# An antibody Fv against a DUF951 protein

The target is a DUF951 domain-containing protein from Chloroflexota.

Target sequence: MQQPLHFALGDRLRMRKKHPCGSFDWEVVRIGADIGIVCERCGRRVLLPRSQVERRIKEILPRKVKTQDDFFKEE

Starting Fv, with each chain numbered sequentially: VH: QVQLVQSEAEVKKPGSSVKVSCKASGGTFDKSTISWVRQAPGQGLEWMGGIINFFDATNYAQKFQGRVTITADKSTSTAYMELSSLRSEDTAVYYCARDSDGNRSYLFSPLAYWGQGTLVTVSS VL: DIQMTQSPSSLSASVGDRVTITCRASQSISSDLNWYQQKPGKAPKLLIYAASKLQSGVPSRFSGSGSGTDFTLTISSLQPEDFATYYCQQSWSLPWTFGQGTKVEIK

A model of the two together, with the target as the first chain:
Amino acid sequence: MQQPLHFALGDRLRMRKKHPCGSFDWEVVRIGADIGIVCERCGRRVLLPRSQVERRIKEILPRKVKTQDDFFKEE
Amino acid sequence: QVQLVQSEAEVKKPGSSVKVSCKASGGTFDKSTISWVRQAPGQGLEWMGGIINFFDATNYAQKFQGRVTITADKSTSTAYMELSSLRSEDTAVYYCARDSDGNRSYLFSPLAYWGQGTLVTVSS
Amino acid sequence: DIQMTQSPSSLSASVGDRVTITCRASQSISSDLNWYQQKPGKAPKLLIYAASKLQSGVPSRFSGSGSGTDFTLTISSLQPEDFATYYCQQSWSLPWTFGQGTKVEIK
Repeated sequence: MQQPLHFALGDRLRMRKKHPCGSFDWEVVRIGADIGIVCERCGRRVLLPRSQVERRIKEILPRKVKTQDDFFKEE
Repeated sequence: QVQLVQSEAEVKKPGSSVKVSCKASGGTFDKSTISWVRQAPGQGLEWMGGIINFFDATNYAQKFQGRVTITADKSTSTAYMELSSLRSEDTAVYYCARDSDGNRSYLFSPLAYWGQGTLVTVSS
Repeated sequence: DIQMTQSPSSLSASVGDRVTITCRASQSISSDLNWYQQKPGKAPKLLIYAASKLQSGVPSRFSGSGSGTDFTLTISSLQPEDFATYYCQQSWSLPWTFGQGTKVEIK
């Protein structure tokens, strides 16, 4: 590739299809040949090959700014 | 409670296809990931592939790529696995399995719920 | 593909024994390792997920440990209903892969 999307941990992805919980938005939590994402609303975790994630992204959203409280919370 | 009920055992000839169904009840089918795992007589477990239902995203083990098709019908909460060009070594029990629901899943696809298995026998 | 190798392939033990089964991954899988029990004629049953977390409804005599490449399932005091085949399975990368299984037989 070409010009592939560069994924980093903490990136936020808006998907083309809405999750049944009502959200379009997912956070990247694992990077590799497979990409792990978590639904921002309900916390559902899925692992997909990189190419399948790339086909399903509508847009990459600005990262959320974590507060000190957020920093010390477990994920 | 989540239950997975699979279609009945089948006897098939080499070169034909089989389509095994897996009807889910309990939990939320649309949020789930369904995997298909087979086990030949006296052998271990072998992951064939799976589907992430809300994405309609399928993944297959390389060994089965080109011969297996996994689909889901959300309106009936039923997943399907179709295996084509059957050979005698495809004789096995085929299981569907589902990950857990909910926010407490800390891993991708621990297979928390299993169907009863479907024996597919391929013989001439 | 990540290869999962279990040891031993089979063992015989008496009721009350401490049983240890190991699983080695061909590359690091962090803690993304699950353990299943399968009795003859039945579907597998999830025992341990995330290397060490006990699935709901599983007796506390079962425990798991390890990270990286080396993992262990322990049965602290073997019971008659524990004779079965045990499988490890990695969920670090696709395709998911299982170990070849460890058959536990009662002496």

Every structure and every effect on binding described here comes from computation, not from experiment.

## The CDR3 loops and the patch around target W26

For heavy F108D/light W96R, the predicted binding verdict is neutral. Heavy F108 in CDR-H3 lies against target R30, G36 and R45 to L47, whereas aspartate finds no lasting partner. Light W96 in CDR-L3 rests on target L47, which arginine only grazes. The contacts do not explain why these losses are tolerated. The starting Fv remains the template, the best design so far, on which the next is built.

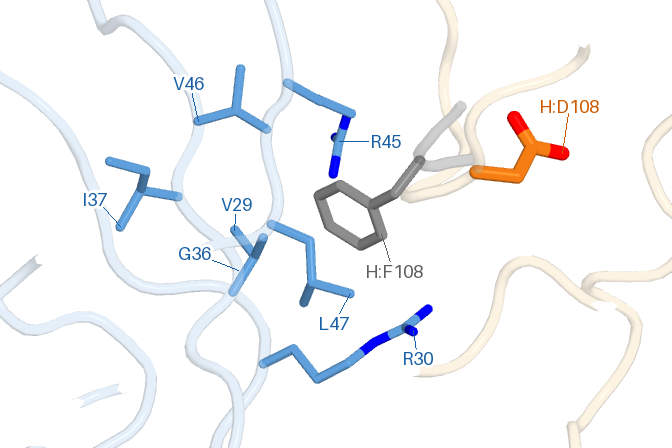
Heavy F108D is shown with the old side chain in gray, the new one in orange, and target residues including R30, V46 and L47 in blue. Dashes in these pictures mark polar contacts in a single prediction; the discussion ignores those that don't recur across predictions.

Heavy F55H/N103D scores as a large predicted loss. In the template, heavy F55 of CDR-H2 nestles among target M15, W26, I37, L48 and R56, and heavy N103 of CDR-H3 hydrogen-bonds to the backbone of target C42. Histidine may be too polar for that mostly hydrophobic patch, and aspartate lacks the amide donor of asparagine. The new design cannot be placed reliably on the target, and neither change can be singled out.

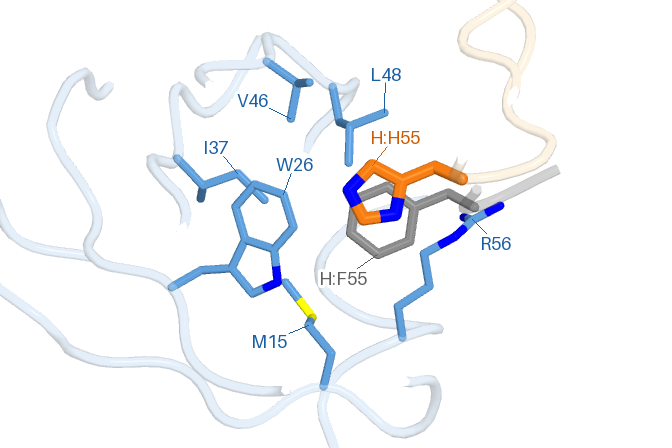
Heavy F55H is shown among target M15, W26, I37, L48 and R56.

Binding after heavy L107G/light D32E is predicted to be stronger. Light E32 in CDR-L1 keeps the salt bridge to target R30 and, being one methylene longer, also lies against it. Heavy L107 has no lasting contact, and glycine merely brushes target R45. Better reach or a freer CDR-H3 could account for the gain. Both changes enter the template.

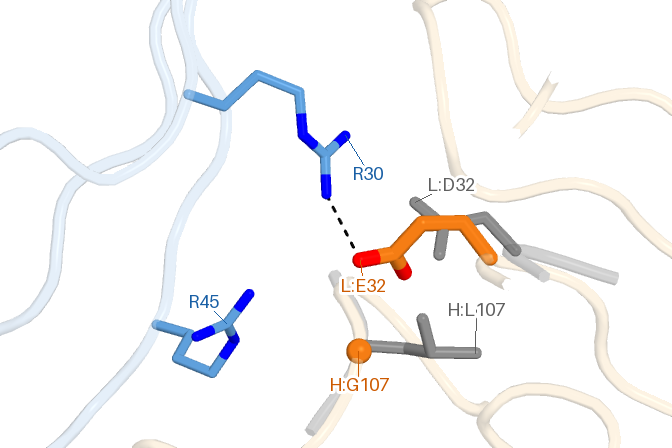
Light D32E and heavy L107G are shown with target R30 and R45.

Heavy A57E/light S93W is predicted to be strongly affinity-reducing. Both original residues are small and sit at the margin, heavy A57 near target L48, Q52 and R56, and light S93 near target D34 and L47. The larger replacements may crowd the interface, but no dependable model of the complex emerges to confirm it.

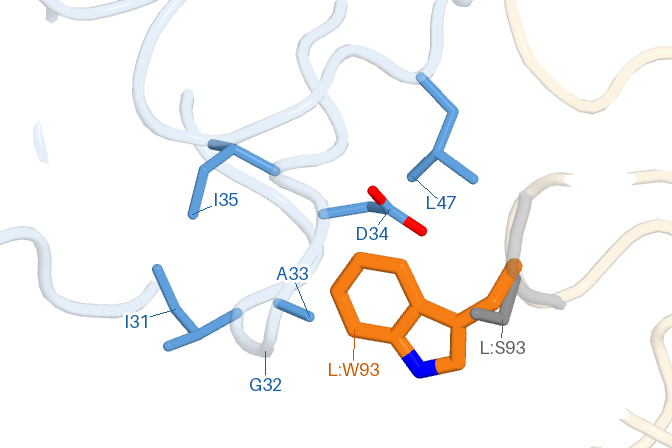
Light S93W, laid onto the template's pose, is shown near target I31 to I35 and L47.

## CDR-H2 and CDR-H3 along target R44 to R56

The binder bearing heavy F55L/R104K underperforms the template in the prediction. Leucine keeps the backbone hydrogen bond to target R56 but gives up the ring's broad packing. Heavy R104 leans on target E40 and G43 and hydrogen-bonds to E40 and R45, whereas lysine only skims G43 and R45. Either loss could matter.

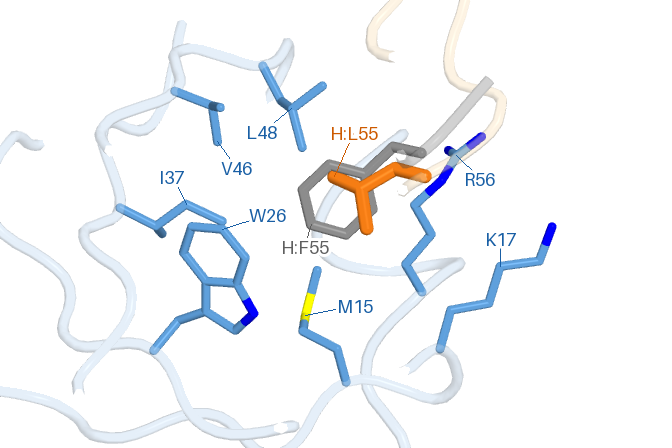
Heavy F55L is shown with target M15, W26, I37, L48 and R56.

Grafting heavy N59D/D101G onto the template loosens its modelled grip. Direct contacts hardly differ: heavy residue 59 still rests on target P49, and heavy residue 101 still grazes target R44. Elsewhere, backbone hydrogen bonds from heavy F54 to target K17 and from heavy S100 to target R44 disappear, which suggests an indirect effect on loop shape.

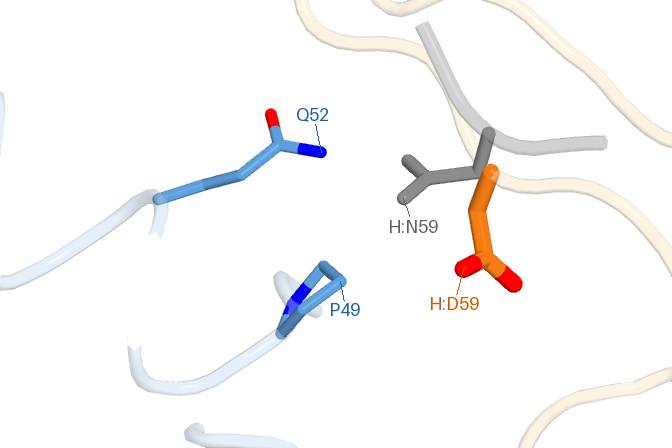
Heavy N59D is shown beside target P49 and Q52.

For heavy A57Q/G102Y, the computed verdict is neutral. Glutamine reaches farther than alanine, settling against target L48, P49 and Q52 and hydrogen-bonding to R56. Tyrosine loses the glycine's faint contact with target C42 to R44. Meanwhile heavy F55, T58 and N59 let go of target M15, Q52 and P49, respectively, so gains and losses may cancel.

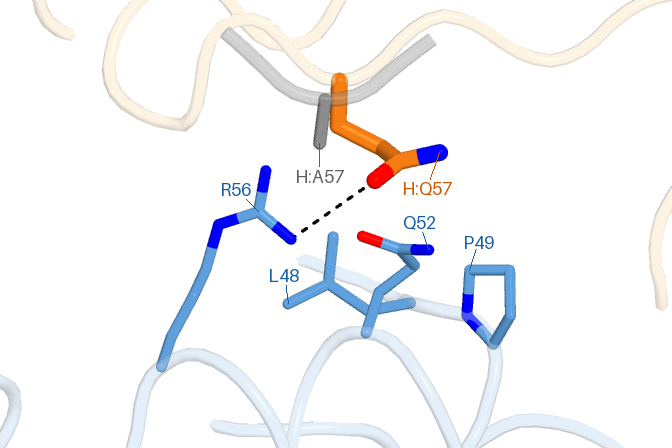
Heavy A57Q is shown with target L48, P49, Q52 and R56.

Heavy N59M/Y106H scores as neither a predicted gain nor a loss. Methionine extends the contact with target P49 to L48, as suits a flexible nonpolar side chain. Histidine, however, loses the backbone hydrogen bond that heavy Y106 makes to target R45. The exchange appears even, and the template stays as it is.

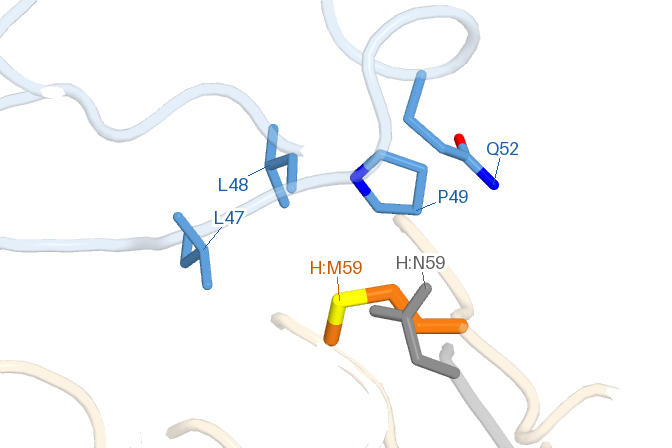
Heavy N59M is shown with target L47, L48, P49 and Q52.

## Around target W26, R30 and D34

Binding after heavy F55Y/light E32Q is predicted to be much weaker. Tyrosine adds a hydrogen bond to target W26 but leaves target I37, V46 and L48. Neutral glutamine loses both the salt bridge and the packing with target R30. The binder also shifts on the target, and heavy F54 parts from target K17 and K18. Both changes plausibly contribute.

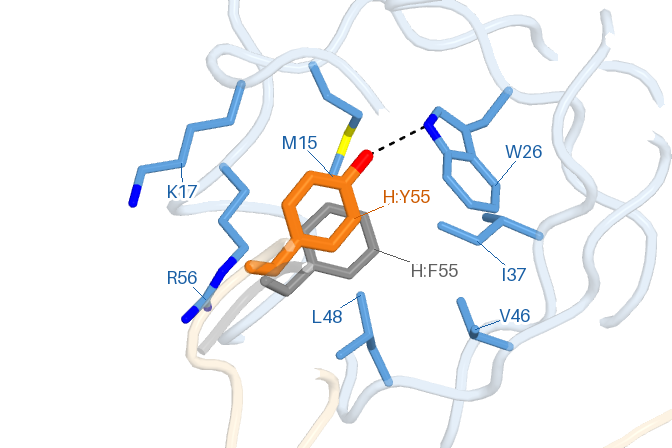
Heavy F55Y is shown with target M15, W26, I37, V46, L48 and R56.

Heavy F55Y/light W92Y is predicted to be affinity-reducing. In CDR-L3, tyrosine reproduces the tryptophan's packing and backbone hydrogen bond with target R30. Heavy Y55 hydrogen-bonds to target W26 and the K17 backbone, but again abandons I37, V46 and L48. The hydroxyl may draw the ring toward polar partners and away from the aliphatic surface.

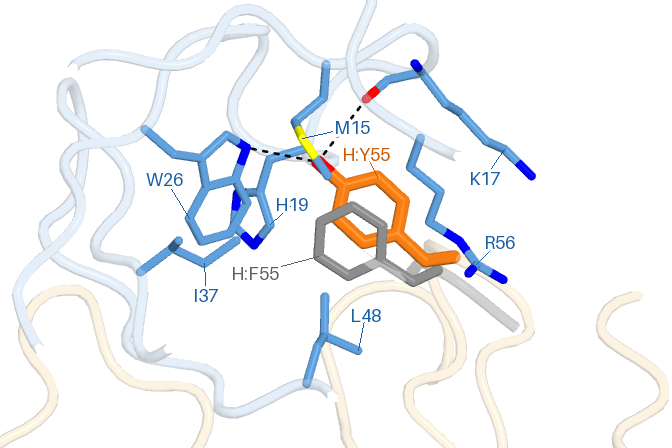
Heavy F55Y is shown with target M15, K17, H19, W26 and R56.

The binder bearing heavy F108L/light L94S falls far short of the template in the prediction. Of the phenylalanine's partners, leucine retains only target L47. Light S94 gains a side-chain hydrogen bond to target D34 but forfeits the packing of light L94 on target D34, L47 and P49. Because the earlier design containing heavy F108D tolerates loss of the ring, suspicion leans toward light L94S, although no design isolates it.

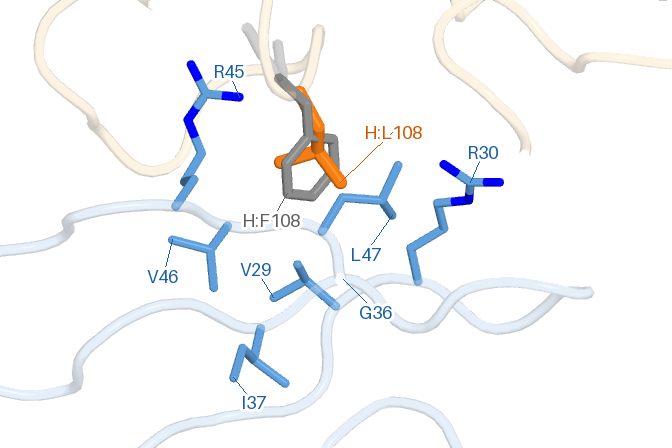
Heavy F108L is shown with target R30, G36 and R45 to L47.

## CDR-H2 and the CDR3 contacts

Grafting heavy I52L/R104N onto the template weakens its predicted hold. Leucine covers target V46 and L48 as isoleucine does. Asparagine, like lysine before it, only brushes target G43 and R45 and loses the arginine's hydrogen bonds. The two designs together suggest that arginine's reach and guanidinium group are useful here, and that positive charge alone may not suffice.

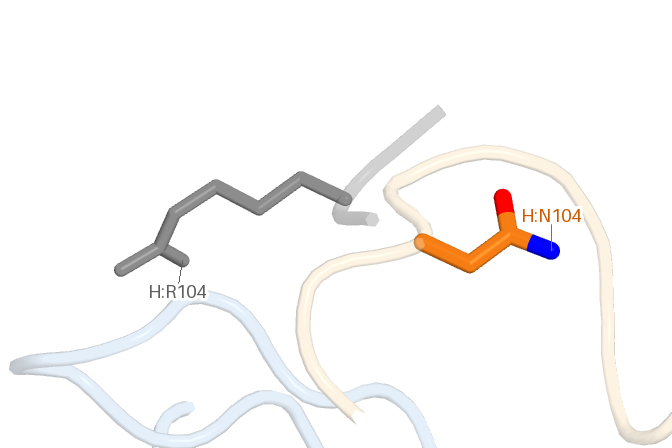
Heavy R104N is shown with the template laid onto the new pose and no target residue close enough to be drawn.

For heavy T58S/light W92Y, the predicted verdict is neutral. The hydrogen bonds from heavy residue 58 to target Q52 and from light residue 92 to target R30 use the binder's backbone, and both survive. Tyrosine also offers target R30 an aromatic surface, as tryptophan does. This tolerance points to heavy F55Y as the likelier cause of the loss when paired with light W92Y. The template is unchanged.

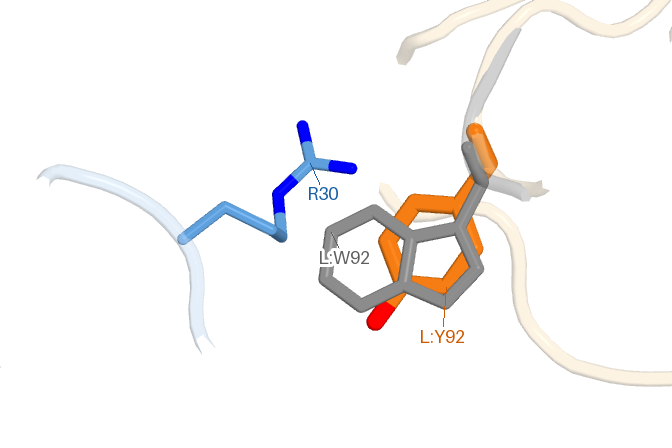
Light W92Y is shown beside target R30.

Heavy I52V/F54M scores as a predicted loss. Valine still meets target V46 and L48, though with less bulk than isoleucine. Methionine keeps target H19, P20 and W26 and the backbone hydrogen bond to K17, but no longer packs against K17 and K18. A less complete fit at either position could be responsible.

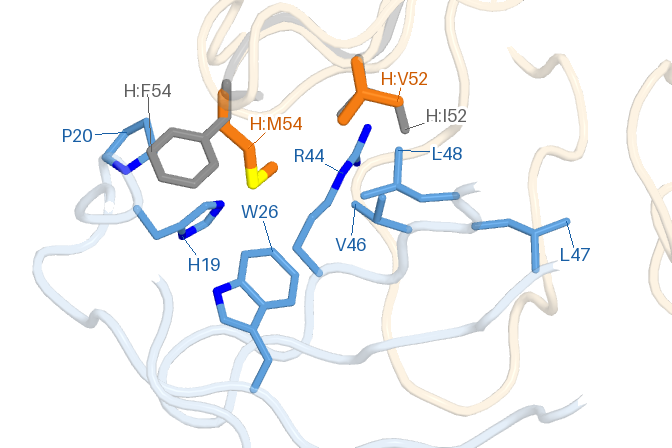
Heavy F54M and I52V are shown with target H19, P20, W26, V46 and L48.

## CDR-H1 and its neighbors at target H19 and R44

Binding after heavy K31D/T58A is predicted to be stronger. Heavy K31 in CDR-H1 lies on target H19 and P20 and bonds to target R44 only through the backbone. Aspartate keeps the P20 contact, hydrogen-bonds to H19 and forms a salt bridge with R44. Alanine preserves the backbone bond to target Q52. Charge complementarity is the likely source of the gain, although heavy F54 also trades target K17 and K18 for R44 and V46. Both changes join the template.

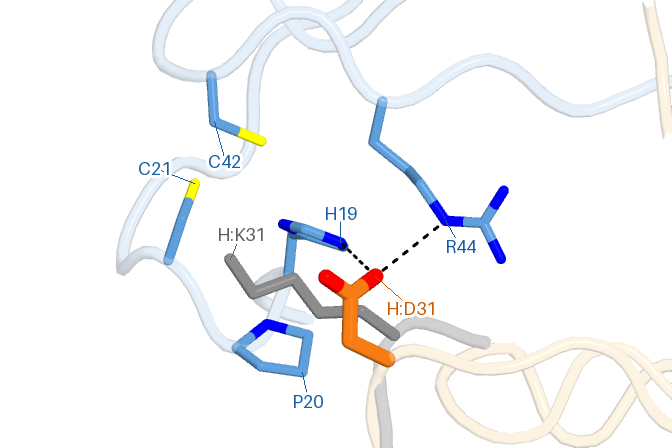
Heavy K31D is shown with target H19, P20, C42 and R44.

Heavy N53V/F55L is predicted to be affinity-enhancing. Heavy residue 53 has no lasting target contact in either form. Heavy L55 holds target L48 and R56, including the backbone hydrogen bond, but releases M15, W26 and I37. These contacts do not explain the gain. Valine may shape the loop favorably, or leucine may suit this template better, and the earlier loss with heavy F55L may owe more to heavy R104K. Both changes are carried forward.

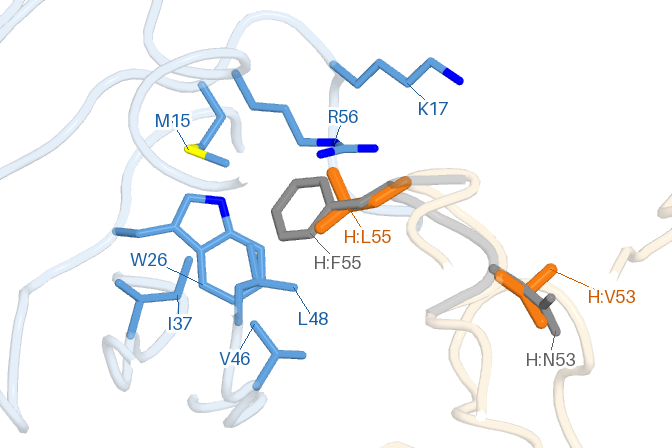
Heavy F55L and N53V are shown with target M15, W26, I37, L48 and R56.

The binder bearing heavy S32T/light S91H performs far below the template in the prediction. Before and after, heavy residue 32 only grazes target R44, and light residue 91 only grazes target R30. Packing is lost between heavy F54 and target K18 and between heavy N103 and target R44. Larger side chains may disturb the loops, but the contacts hardly account for so large a drop.

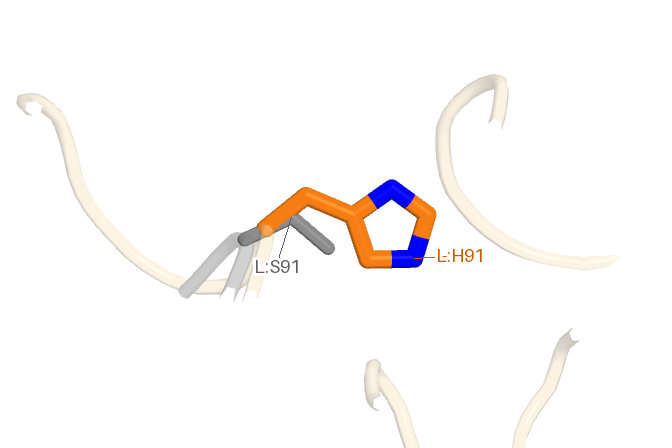
Light S91H is shown with no target residue close enough to be drawn.

Grafting heavy D31E/G107T onto the template loosens its modelled grip. Glutamate has the same charge as aspartate, yet loses the salt bridge to target R44 and the hydrogen bond to target H19. Threonine keeps a backbone bond to target R45 and adds contacts with V46 and L47, while heavy T33 and I52 lose target R44 and V46, respectively. The longer acid may fit poorly, or threonine may displace neighboring contacts.

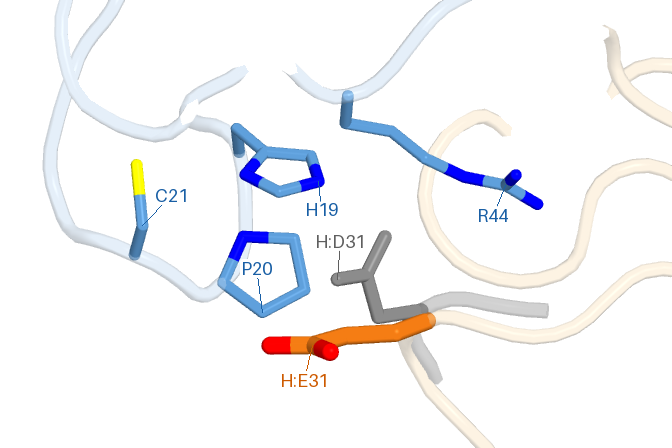
Heavy D31E is shown with target H19, P20, C21 and R44.

## The whole interface

The best design carries heavy K31D/N53V/F55L/T58A/L107G and light D32E. It is predicted to bind far better than the starting Fv, and its interface is modelled with confidence.

Final Fv: VH: QVQLVQSEAEVKKPGSSVKVSCKASGGTFDDSTISWVRQAPGQGLEWMGGIIVFLDAANYAQKFQGRVTITADKSTSTAYMELSSLRSEDTAVYYCARDSDGNRSYGFSPLAYWGQGTLVTVSS VL: DIQMTQSPSSLSASVGDRVTITCRASQSISSELNWYQQKPGKAPKLLIYAASKLQSGVPSRFSGSGSGTDFTLTISSLQPEDFATYYCQQSWSLPWTFGQGTKVEIK

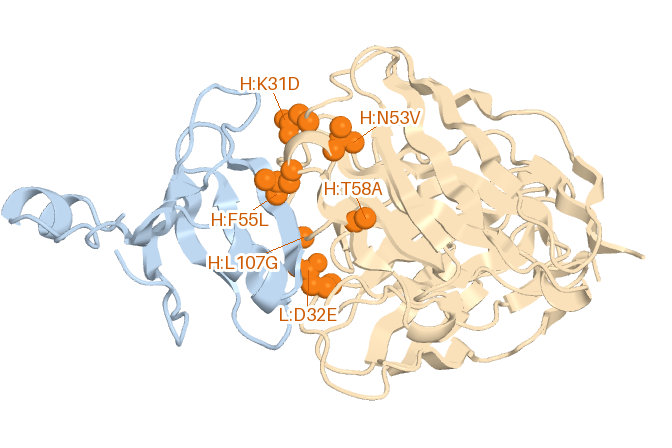
The whole final complex is shown with the target in pale blue, the binder in pale orange, and side chains that differ from the start as orange spheres.

The predictions favor acids of suitable length facing the target's arginines. Target R44 is held by heavy D31 and D99, with help from heavy T33, and aspartate appears to suit heavy position 31 better than lysine or glutamate. Near target R30, glutamate at light position 32 accompanies a gain and glutamine a large loss, although that salt bridge is not among the final model's contacts.

They also favor nonpolar cover: heavy I52 on target V46 and L48, heavy F54 on target H19, P20 and W26, leucine or phenylalanine at heavy position 55 on target L48 and R56, and light L94 on target P49. Light position 92 accepts tryptophan or tyrosine, and heavy position 58, which bonds through its backbone, accepts several small residues. In CDR-H3, the favored designs have heavy R104 and G107. Heavy F108 and light W96 lie in the interface, but their joint replacement is tolerated.

Since changes come in pairs, each preference is an inference. With that limit, the predictions argue against polar rings at heavy position 55, against removing heavy R104 or light L94, and against enlarging the serines at heavy position 32 and light positions 91 and 93.